Nanobody CDR3 replacements against a PemK/MazF family toxin from Chloroflexota

The target is a type II toxin-antitoxin system PemK/MazF family toxin from Chloroflexota, and the binder is a nanobody. Residues are numbered sequentially along each chain.

Target sequence: MPSSTTYEAGDVVLVWFRFSGGKGAKKRPAVILSVDPYHRSRADTIIIALTTKMQNAYFGDYDLLDWQAAGLPSPSRSKGVIQTIERATIERVFGQLSARDMAALRDSVRLILGL

Starting nanobody sequence: EVQLVESGGGLVQPGGSLRLSCTASGMSSDRFKMGWYRQAPGNQRELAATIDSEGSIKYADSVKGRFTISRDKNTVYLQMNSLKPEDTAVYYCHLDIDINEFYGEMYWGQGTQVTVSS

In silico complex, binder last:
């Protein structure tokens, strides 16, 4: 188990996503959205999924500019799959989004949530 | 769409044998591991046996020497010999697709009851 004792907003991590209604799961990269005060108050973190499926953009999707610097192996897009998970279930950290990608991702999340 | 079709199971006396099978279809990669996990009432699901695409086999200590897993293409078989009451559980076919270090998928079958009556 990687022993990173803290996670930060913008960390690119490996997590499992369960299929809705199904008997399966997918393991894939995600970005931590939640901030340090949230993490200090509970065991959870809030993440948004990344995908390499770039064919069709959906409302609120954002194509990462600096995916390679973030530790990802190919062009990646945030999708509107947001989940709360226990931090202990994170399998590892690949890296962190660049400042410009994190800012743009936050804008996309505000748009999705109507904030 | 990935599908798992399980068969086998049932009720046997201690010392008896059963053979489980599971056929997988619809996989997105040829690198996959299949096998069975089992769950007795009140317990967490635990590994029984797995076999990967390279033929590497892993058994739980509790079944080693009594269970034999084998694979024919996308079908795996679990030969369960010298069955004991503690082998009573629901056996779930498990498919683990290793796409790469960043992506993977796993699937569970619907489960097959094995009951060993004393």
């Amino acid at each position: 188990m990687p022993s990173s004792t803290t996670y930060e907003a913008g960390d690119v991590v490996l997590v499992w996503f369960r299929f809705s209604g199904g008997k399966g799961a997918k393991k894939r990269p995600a970005v931590i959205l939640s901030v340090d005060p949230y993490h200090r108050s509970r065991a959870d973190t809030i993440i948004i999924a990344l995908t390499t499926k770039m064919q069709n953009a959906y409302f609120g999707d954002y194509d990462l500019l600096d995916w390679q610097a973030a530790g990802l192996p190919s062009p990646s897009r945030s999708k509107g799959v947001i989940q709360t998970i226990e931090r202990a279930t994170i399998e590892r950290v690949f890296g962190q989004l660049s400042a410009r990608d994190m800012a743009a991702l936050r804008d996309s999340v505000r748009l999705i949530l109507g904030l | 769409e990935v599908q798992l079709v399980e068969s086998g199971g049932g009720l046997v006396q201690p010392g008896g044998s059963l053979r489980l099978s599971c056929t997988a279809s619809g996989m997105s990669s040829d690198r996959f591991k299949m096998g069975w996990y089992r769950q007795a009432p009140g317990n967490q699901r635990e590994l029984a046996a797995t076999i990967d695409s390279e033929g590497s086999i892993k058994y739980a200590d509790s079944v080693k020497g009594r269970f034999t897993i084998s694979r024919d293409k996308n079908t795996v078989y679990l030969q369960m010999n010298s069955l004991k009451p503690e082998d009573t559980a629901v056996y779930y076919c498990h498919l683990d697709i290793d796409i790469n270090e960043f992506y993977g998928e796993m699937y569970w079958g619907q489960g097959t009851q094995v009951t060993v009556s004393s």

Every structure below, and every gain or loss in binding, was computed, not measured in an experiment.

Round 1. In silico, the affinity of the variant with Phe102 to Gly and Gly104 to Leu, both in CDR3, declined relative to the best design so far, here the starting design. Phe102 had packed against the target's Pro73 and Phe94, while Gly104 had paired backbone to backbone with the target's Lys27. Neither new residue could be placed reliably. Leucine's added bulk may have suited the close backbone pairing at 104 poorly. The starting design was kept.

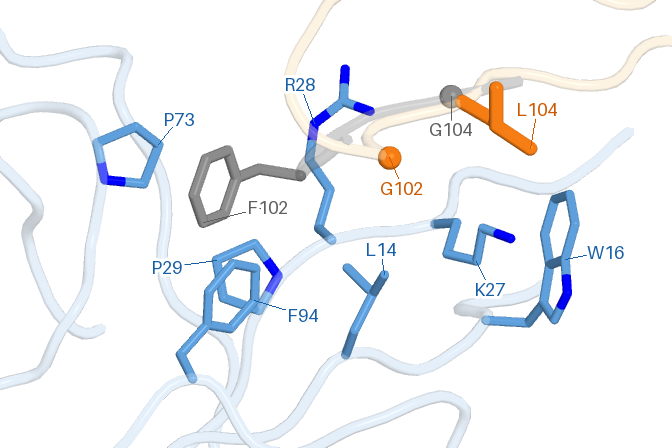
Phe102 to Gly and Gly104 to Leu, with the old side chains in gray, the new ones in orange and target residues including Lys27, Pro73 and Phe94 in blue. Throughout, dashed lines are the polar contacts of just the one model drawn; a bond that most other predictions lack is treated as absent in the text.

Round 2. If the binder took on Phe102 to Val and Met106 to Ile, its engagement with the target was predicted to be impaired. Phe102 again started from its packing on the target's Pro73 and Phe94. Met106, also in CDR3, had rested on Trp16 and Ala25 of the target and shared a backbone-to-backbone hydrogen bond with Ala25. The variant's contacts were not resolved with confidence, so they don't show which replacement did the harm. The starting design remained in place.

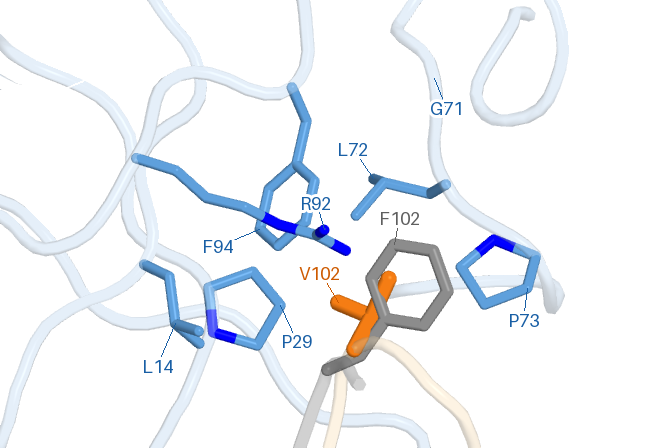
Phe102 to Val beside the target's Pro29, Pro73 and Phe94.

Round 3. Gly104 to Arg together with Glu105 to Asp appeared strongly detrimental to predicted binding. Gly104 had offered only its backbone to the target's Lys27, and its CDR3 neighbor Glu105 had packed on the target's Lys26. The model gave no dependable position for either replacement. Arginine brought both bulk and positive charge towards a lysine-rich stretch, a likely source of trouble, though the shorter Asp105 may have contributed. Neither change was carried forward.

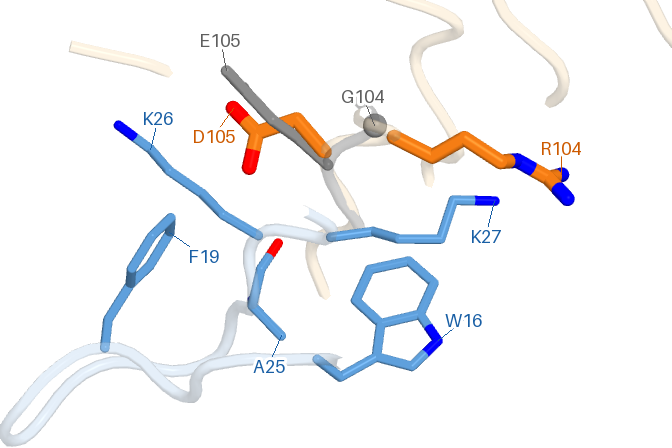
Gly104 to Arg and Glu105 to Asp, laid onto the earlier design's pose, near the target's Trp16, Lys26 and Lys27.

Round 4. Engineered into the best design so far, Phe102 to Tyr and Tyr107 to Trp were predicted to tighten binding to the target. Tyr102 kept the packing on the target's Pro73 and Phe94 and added Pro29. At the far end of CDR3, Trp107 held the old contact with the target's Phe19 and reached Gly24 as well. Both new side chains are aromatic and slightly larger than the old ones, which may explain the wider contact. Both replacements were carried forward, with their separate shares unknown.

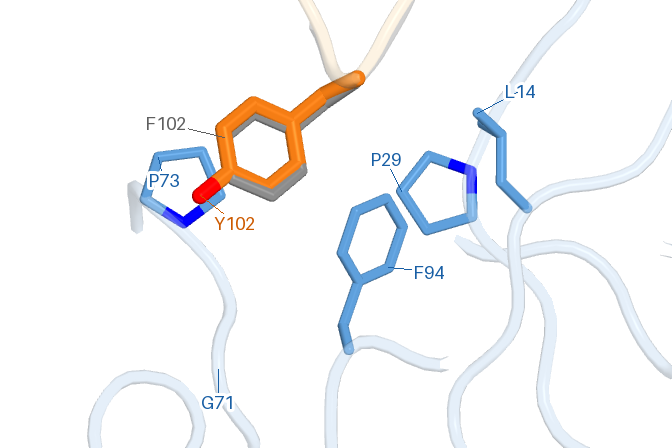
Phe102 to Tyr beside the target's Pro29, Pro73 and Phe94.

Round 5. The binder bearing Tyr102 to Lys and Gly104 to Ile underperformed the best design so far by a wide margin in the predictions. Tyr102 had covered the target's Pro29, Pro73 and Phe94, and Gly104 had held its backbone pairing with Lys27. Neither contact could be confirmed in the variant. A charged lysine is a poor substitute for an aromatic ring on a largely nonpolar patch, and Ile104 added bulk at the backbone pairing. Tyr102 and Gly104 stayed.

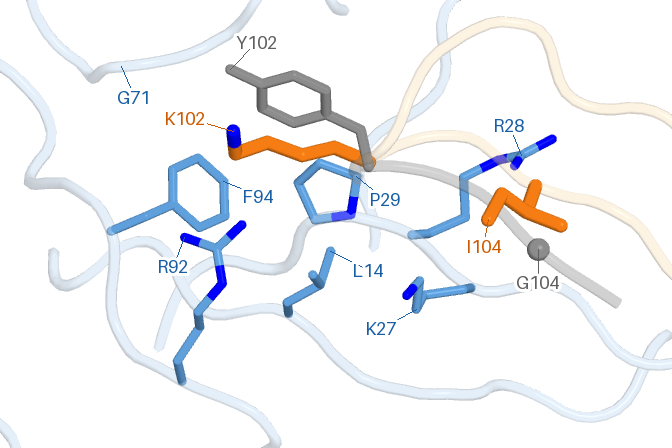
Tyr102 to Lys and Gly104 to Ile near the target's Lys27, Pro29 and Phe94.

Round 6. In silico, the affinity of the variant with Tyr102 to Ala and Met106 to Leu was about on par with the best design so far. Ala102 still touched the target's Pro29, Pro73 and Phe94. Leu106 kept both the packing on Trp16 and the backbone pairing with Ala25. Elsewhere, Asn100 gained a hydrogen bond from its backbone to the target's Lys27 and packed on Pro73, while Tyr103 met Thr51. These gains may have offset the smaller side chain at 102. With no predicted advantage, the pair was not adopted.

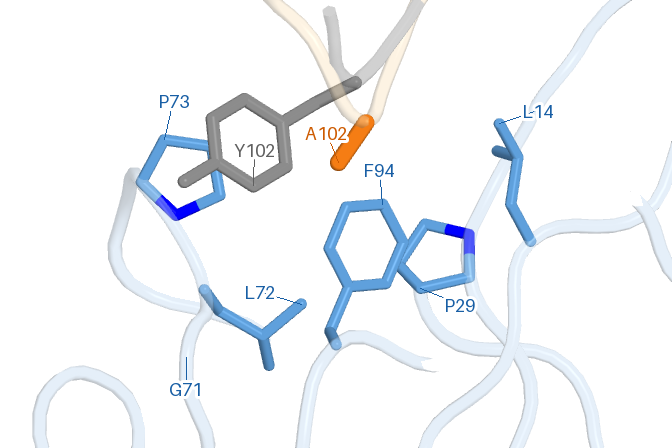
Tyr102 to Ala beside the target's Pro29, Pro73 and Phe94.

Round 7. If the binder took on Tyr103 to His and Met106 to Ser, its engagement with the target was predicted to be severely impaired. Tyr103, in the middle of CDR3, had packed on the target's Arg28 and Pro29. Met106 had sat against Trp16 while its backbone paired with Ala25. The new contacts were too uncertain to read. Serine is small and polar, so it probably replaced methionine poorly beside a tryptophan. Tyr103 and Met106 were retained.

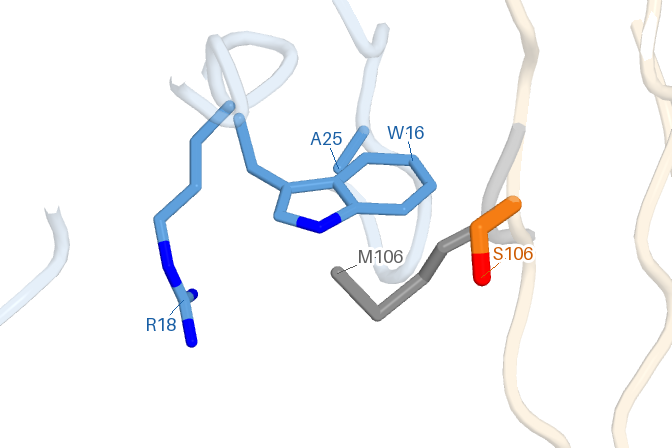
Met106 to Ser near the target's Trp16, Arg18 and Ala25.

Round 8. Gly104 to Trp combined with Glu105 to Met appeared strongly detrimental to predicted binding. The residues being replaced had supplied the backbone pairing with the target's Lys27 and the packing on its Lys26. No trustworthy arrangement emerged for the new pair. Tryptophan was much bulkier than glycine, and methionine removed a negative charge from beside a lysine; either could have hurt, and the round doesn't separate them. The best design so far was unchanged.

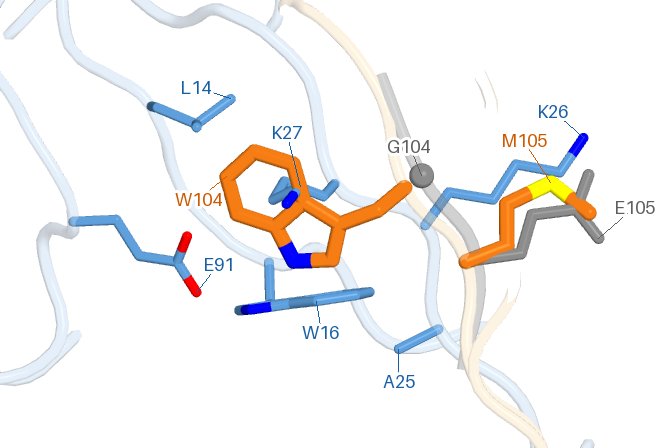
Gly104 to Trp and Glu105 to Met, laid onto the earlier design's pose, near the target's Trp16, Lys26 and Lys27.

Round 9. Engineered into the best design so far, Tyr102 to Arg and Gly104 to Asp were predicted to loosen binding to the target greatly. Position 102 had been packing on the target's Pro29, Pro73 and Phe94, and 104 pairing with Lys27 through its backbone. Neither replacement settled into a position the model could support. Arginine, like lysine before it, put a positive charge where an aromatic ring had met mostly nonpolar residues, which probably counted against it. Both replacements were dropped.

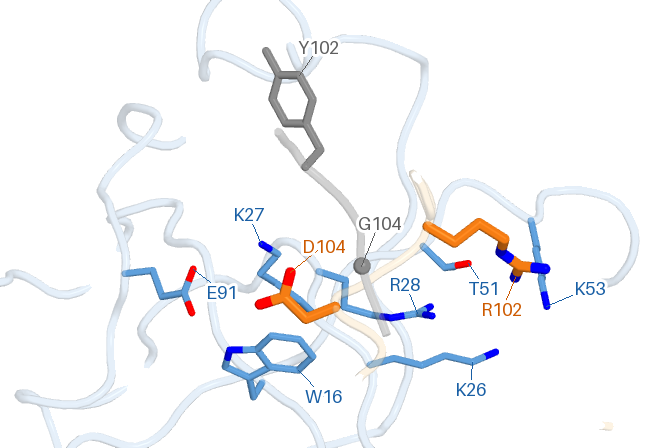
Tyr102 to Arg and Gly104 to Asp, laid onto the earlier design's pose, near the target's Lys26, Lys27 and Arg28.

Round 10. The binder bearing Asp98 to Gly and Tyr102 to Leu underperformed the best design so far in the predictions. Asp98, early in CDR3, had made only a marginal contact with the target's Lys27, and Gly98 made no steady one. Leu102 still packed on Pro73 and Phe94 of the target but lost Pro29. Glu101 gained a hydrogen bond from its backbone to Lys27, evidently not enough to compensate. Losing the aromatic ring's reach to Pro29 may have mattered. Asp98 and Tyr102 were kept.

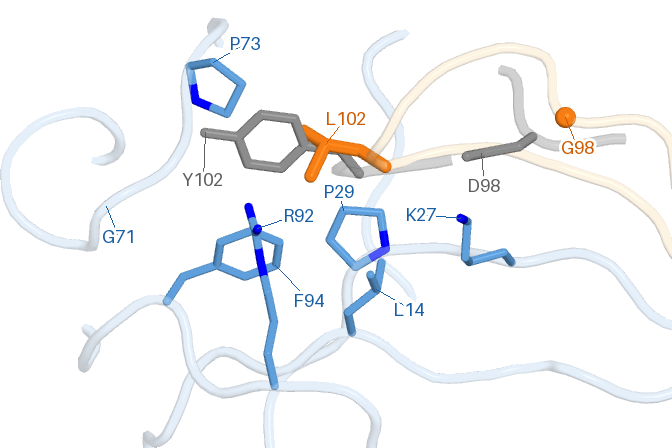
Asp98 to Gly and Tyr102 to Leu near the target's Lys27, Pro29, Pro73 and Phe94.

Round 11. In silico, the affinity of the variant with Gly104 to Trp and Met106 to Val declined sharply relative to the best design so far. Before the change, Gly104 paired with the target's Lys27, while Met106 packed on Trp16 and paired with Ala25. Neither set of contacts could be assigned afterwards. The bulk of Trp104 is again a plausible cause, although Val106 was altered at the same time. Gly104 and Met106 stayed in place.

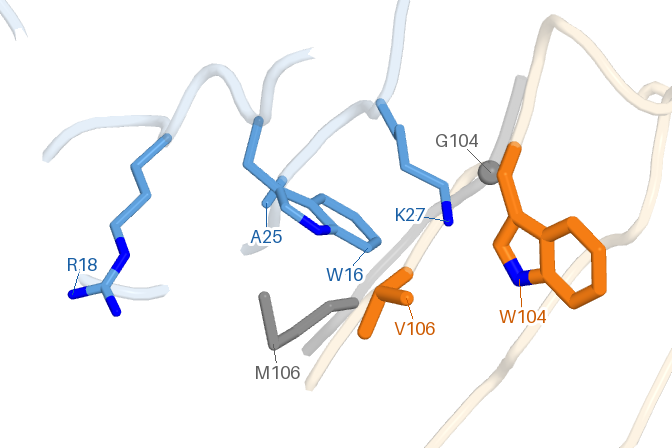
Gly104 to Trp and Met106 to Val near the target's Trp16, Ala25 and Lys27.

Round 12. If the binder took on Tyr103 to His and Gly104 to Ala, its engagement with the target was predicted to be enhanced. His103 preserved the packing on the target's Arg28 and Pro29. Ala104 preserved the backbone pairing with Lys27 and also packed on Trp16 and Lys27. Alanine's small nonpolar side chain probably added contact without demanding much room. Both replacements joined the best design so far; how much His103 contributed was not isolated.

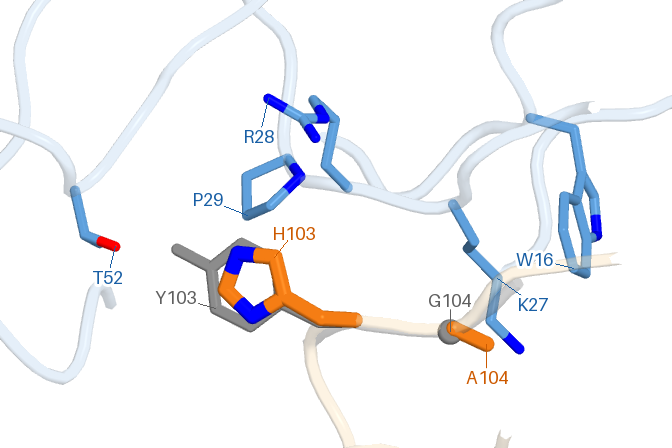
Tyr103 to His and Gly104 to Ala near the target's Trp16, Lys27, Arg28 and Pro29.

Round 13. Ala104 to Ser together with Trp107 to Tyr appeared strongly detrimental to predicted binding. Ala104 had packed on the target's Trp16 and Lys27 besides pairing with Lys27, and Trp107 had packed on Phe19 and Gly24. The variant's contacts could not be modelled confidently. Serine is nearly as small as alanine but polar, which may have suited the spot beside Trp16 less well. Ala104 and Trp107 were retained.

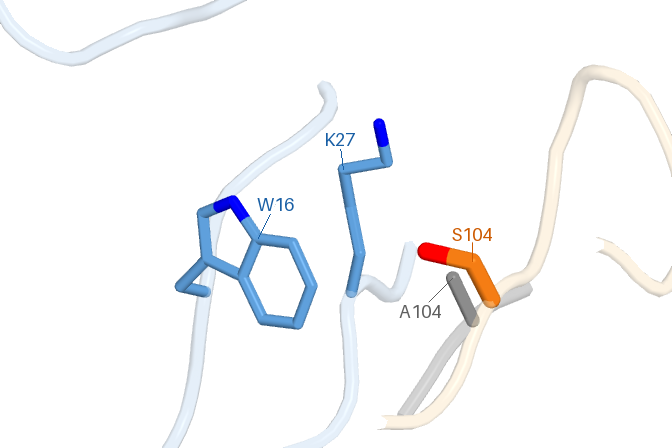
Ala104 to Ser near the target's Trp16 and Lys27.

Round 14. Engineered into the best design so far, His103 to Tyr and Glu105 to Gln were predicted to loosen binding to the target greatly. Tyr103 kept Arg28 and Pro29 of the target and even added Thr52, while Gln105 still packed on Lys26. The contact pattern alone therefore doesn't account for the drop. Glutamine did remove the negative charge facing Lys26, a plausible cost that contacts would not reveal. His103 and Glu105 were kept.

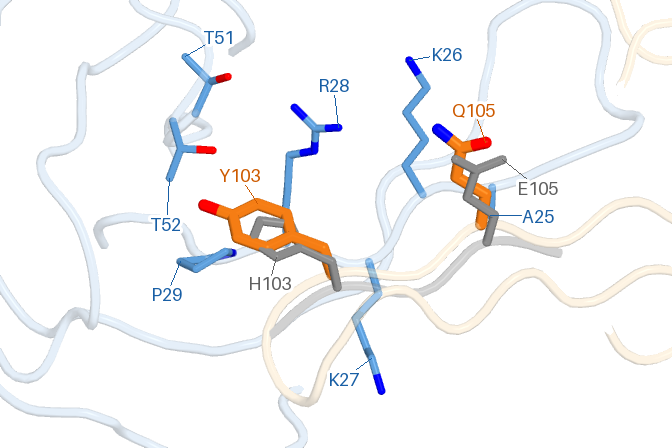
His103 to Tyr and Glu105 to Gln near the target's Lys26, Arg28, Pro29 and Thr52.

Round 15. The binder bearing Asp98 to Glu and Glu101 to Trp outperformed the best design so far in the predictions. Position 98 had no steady target contact before or after. Glu101, also in CDR3, gave up a salt bridge with the target's Arg92, but Trp101 packed on Pro73, Arg92 and Phe94, and Tyr102 gained Leu14. The large aromatic surface probably more than repaid the lost charge pairing, though the two changes were not tested apart. Both were carried forward.

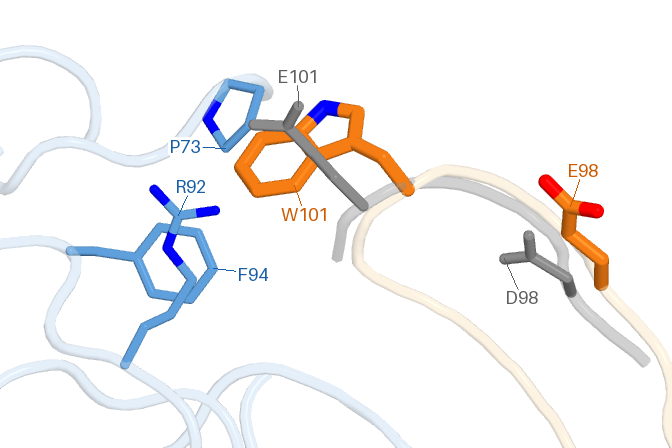
Asp98 to Glu and Glu101 to Trp near the target's Pro73, Arg92 and Phe94.

Round 16. In silico, the affinity of the variant with His103 to Phe and Met106 to Gln declined relative to the best design so far. Phe103 held on to the target's Arg28 but lost Pro29. Gln106 retained the packing on Trp16 and the backbone pairing with Ala25. Nearby, Trp101 exchanged Pro73 for Leu14. Glutamine's polar side chain may have been less favorable against Trp16 than methionine's, even with the contact kept. His103 and Met106 remained.

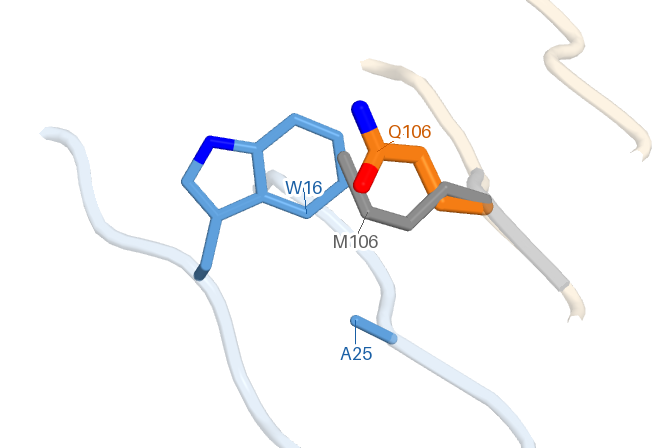
Met106 to Gln near the target's Trp16 and Ala25.

Round 17. If the binder took on Tyr102 to Thr and Met106 to Phe, its engagement with the target was predicted to be severely impaired. Tyr102 had packed on the target's Leu14, Pro29, Pro73 and Phe94 and hydrogen-bonded to Ser74; Thr102 lost Leu14 and that hydrogen bond. Phe106 kept its existing contacts and added packing on Gly24 and Ala25, but Ala104 lost Trp16. Threonine's smaller, nonaromatic side chain probably covered the patch less well. Neither replacement was adopted.

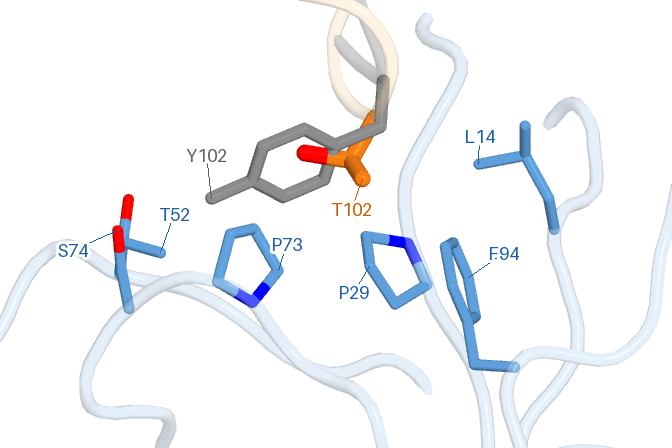
Tyr102 to Thr near the target's Leu14, Pro29, Pro73, Ser74 and Phe94.

Round 18. Glu105 to Asn together with Trp107 to Tyr appeared strongly detrimental to predicted binding. Asn105 exchanged its packing on the target's Lys26 for a hydrogen bond to Arg28. Tyr107 packed on Phe19, where Trp107 had only grazed Lys23 and Gly24, and the backbone of Ala104 gained a hydrogen bond to Arg28. Those gains did not rescue the variant. Losing Glu105's negative charge beside Lys26 is a reasonable suspect. Glu105 and Trp107 stayed.

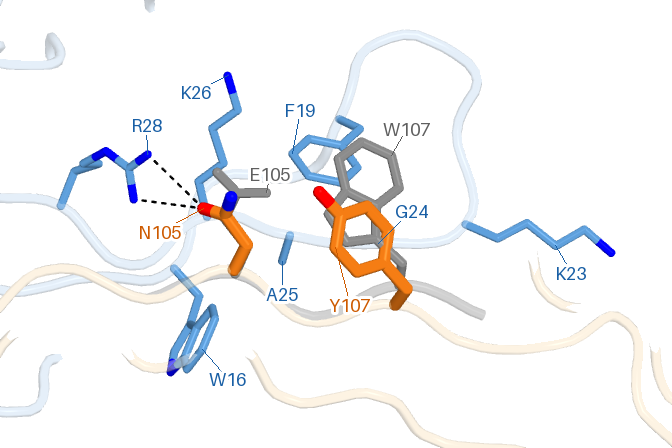
Glu105 to Asn and Trp107 to Tyr near the target's Phe19, Lys26 and Arg28.

Round 19. Engineered into the best design so far, Tyr102 to Leu and Trp107 to Ser were predicted to loosen binding to the target greatly. Tyr102 had the broad packing and the Ser74 hydrogen bond described above, whereas Trp107 had only slight contact with the target. The replacements' own contacts remained unclear. Leucine has no polar group with which to replace the hydrogen bond to Ser74, a likely part of the loss. Both were rejected.

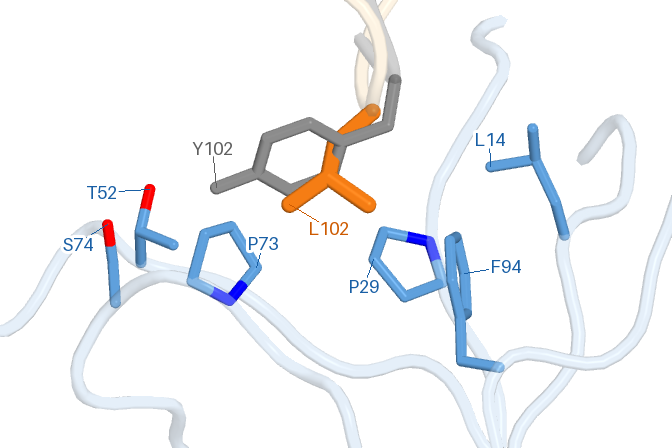
Tyr102 to Leu near the target's Leu14, Pro29, Pro73, Ser74 and Phe94.

The overall best was therefore the design from round 15, carrying Asp98 to Glu, Glu101 to Trp, Phe102 to Tyr, Tyr103 to His, Gly104 to Ala and Tyr107 to Trp. It was predicted to bind far better than the starting design, with moderate confidence in its modelled interface.

Final nanobody sequence: EVQLVESGGGLVQPGGSLRLSCTASGMSSDRFKMGWYRQAPGNQRELAATIDSEGSIKYADSVKGRFTISRDKNTVYLQMNSLKPEDTAVYYCHLDIEINWYHAEMWWGQGTQVTVSS

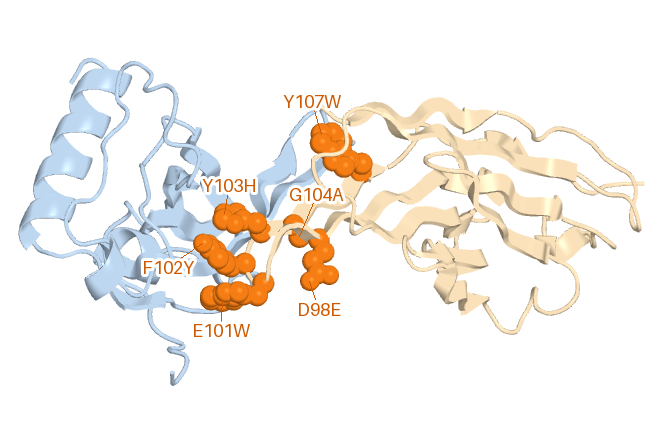
The whole final complex, with the target in pale blue, the nanobody in pale orange and the side chains that differ from the start as orange spheres.

What this target wants from a binder

The predictions favor a CDR3 that lays aromatic side chains over the target's Leu14, Pro29, Pro73 and Phe94. Tyr102 is central there, and Trp101 extends the cover to Arg92. Ala102 held level alongside Leu106, so an aromatic at 102 is favored but not proven essential; lysine and arginine are best avoided.

At 104, the predictions favor something very small and nonpolar that leaves the backbone pairing with Lys27 intact. Alanine did best, while larger or more polar choices all came with losses. At 105, they favor keeping glutamate beside Lys26, since every replacement there accompanied a large predicted drop, always with a second change present.

At 106, methionine is the safest choice against Trp16, with leucine the only tolerated alternative; its backbone also pairs with Ala25. Position 103 accepts histidine or tyrosine against Arg28 and Pro29, but neither is clearly preferred. Trp107 is worth keeping, though its contacts are slight in the final design and its value was never isolated. Position 98 makes no steady contact, so nothing firm can be said about it.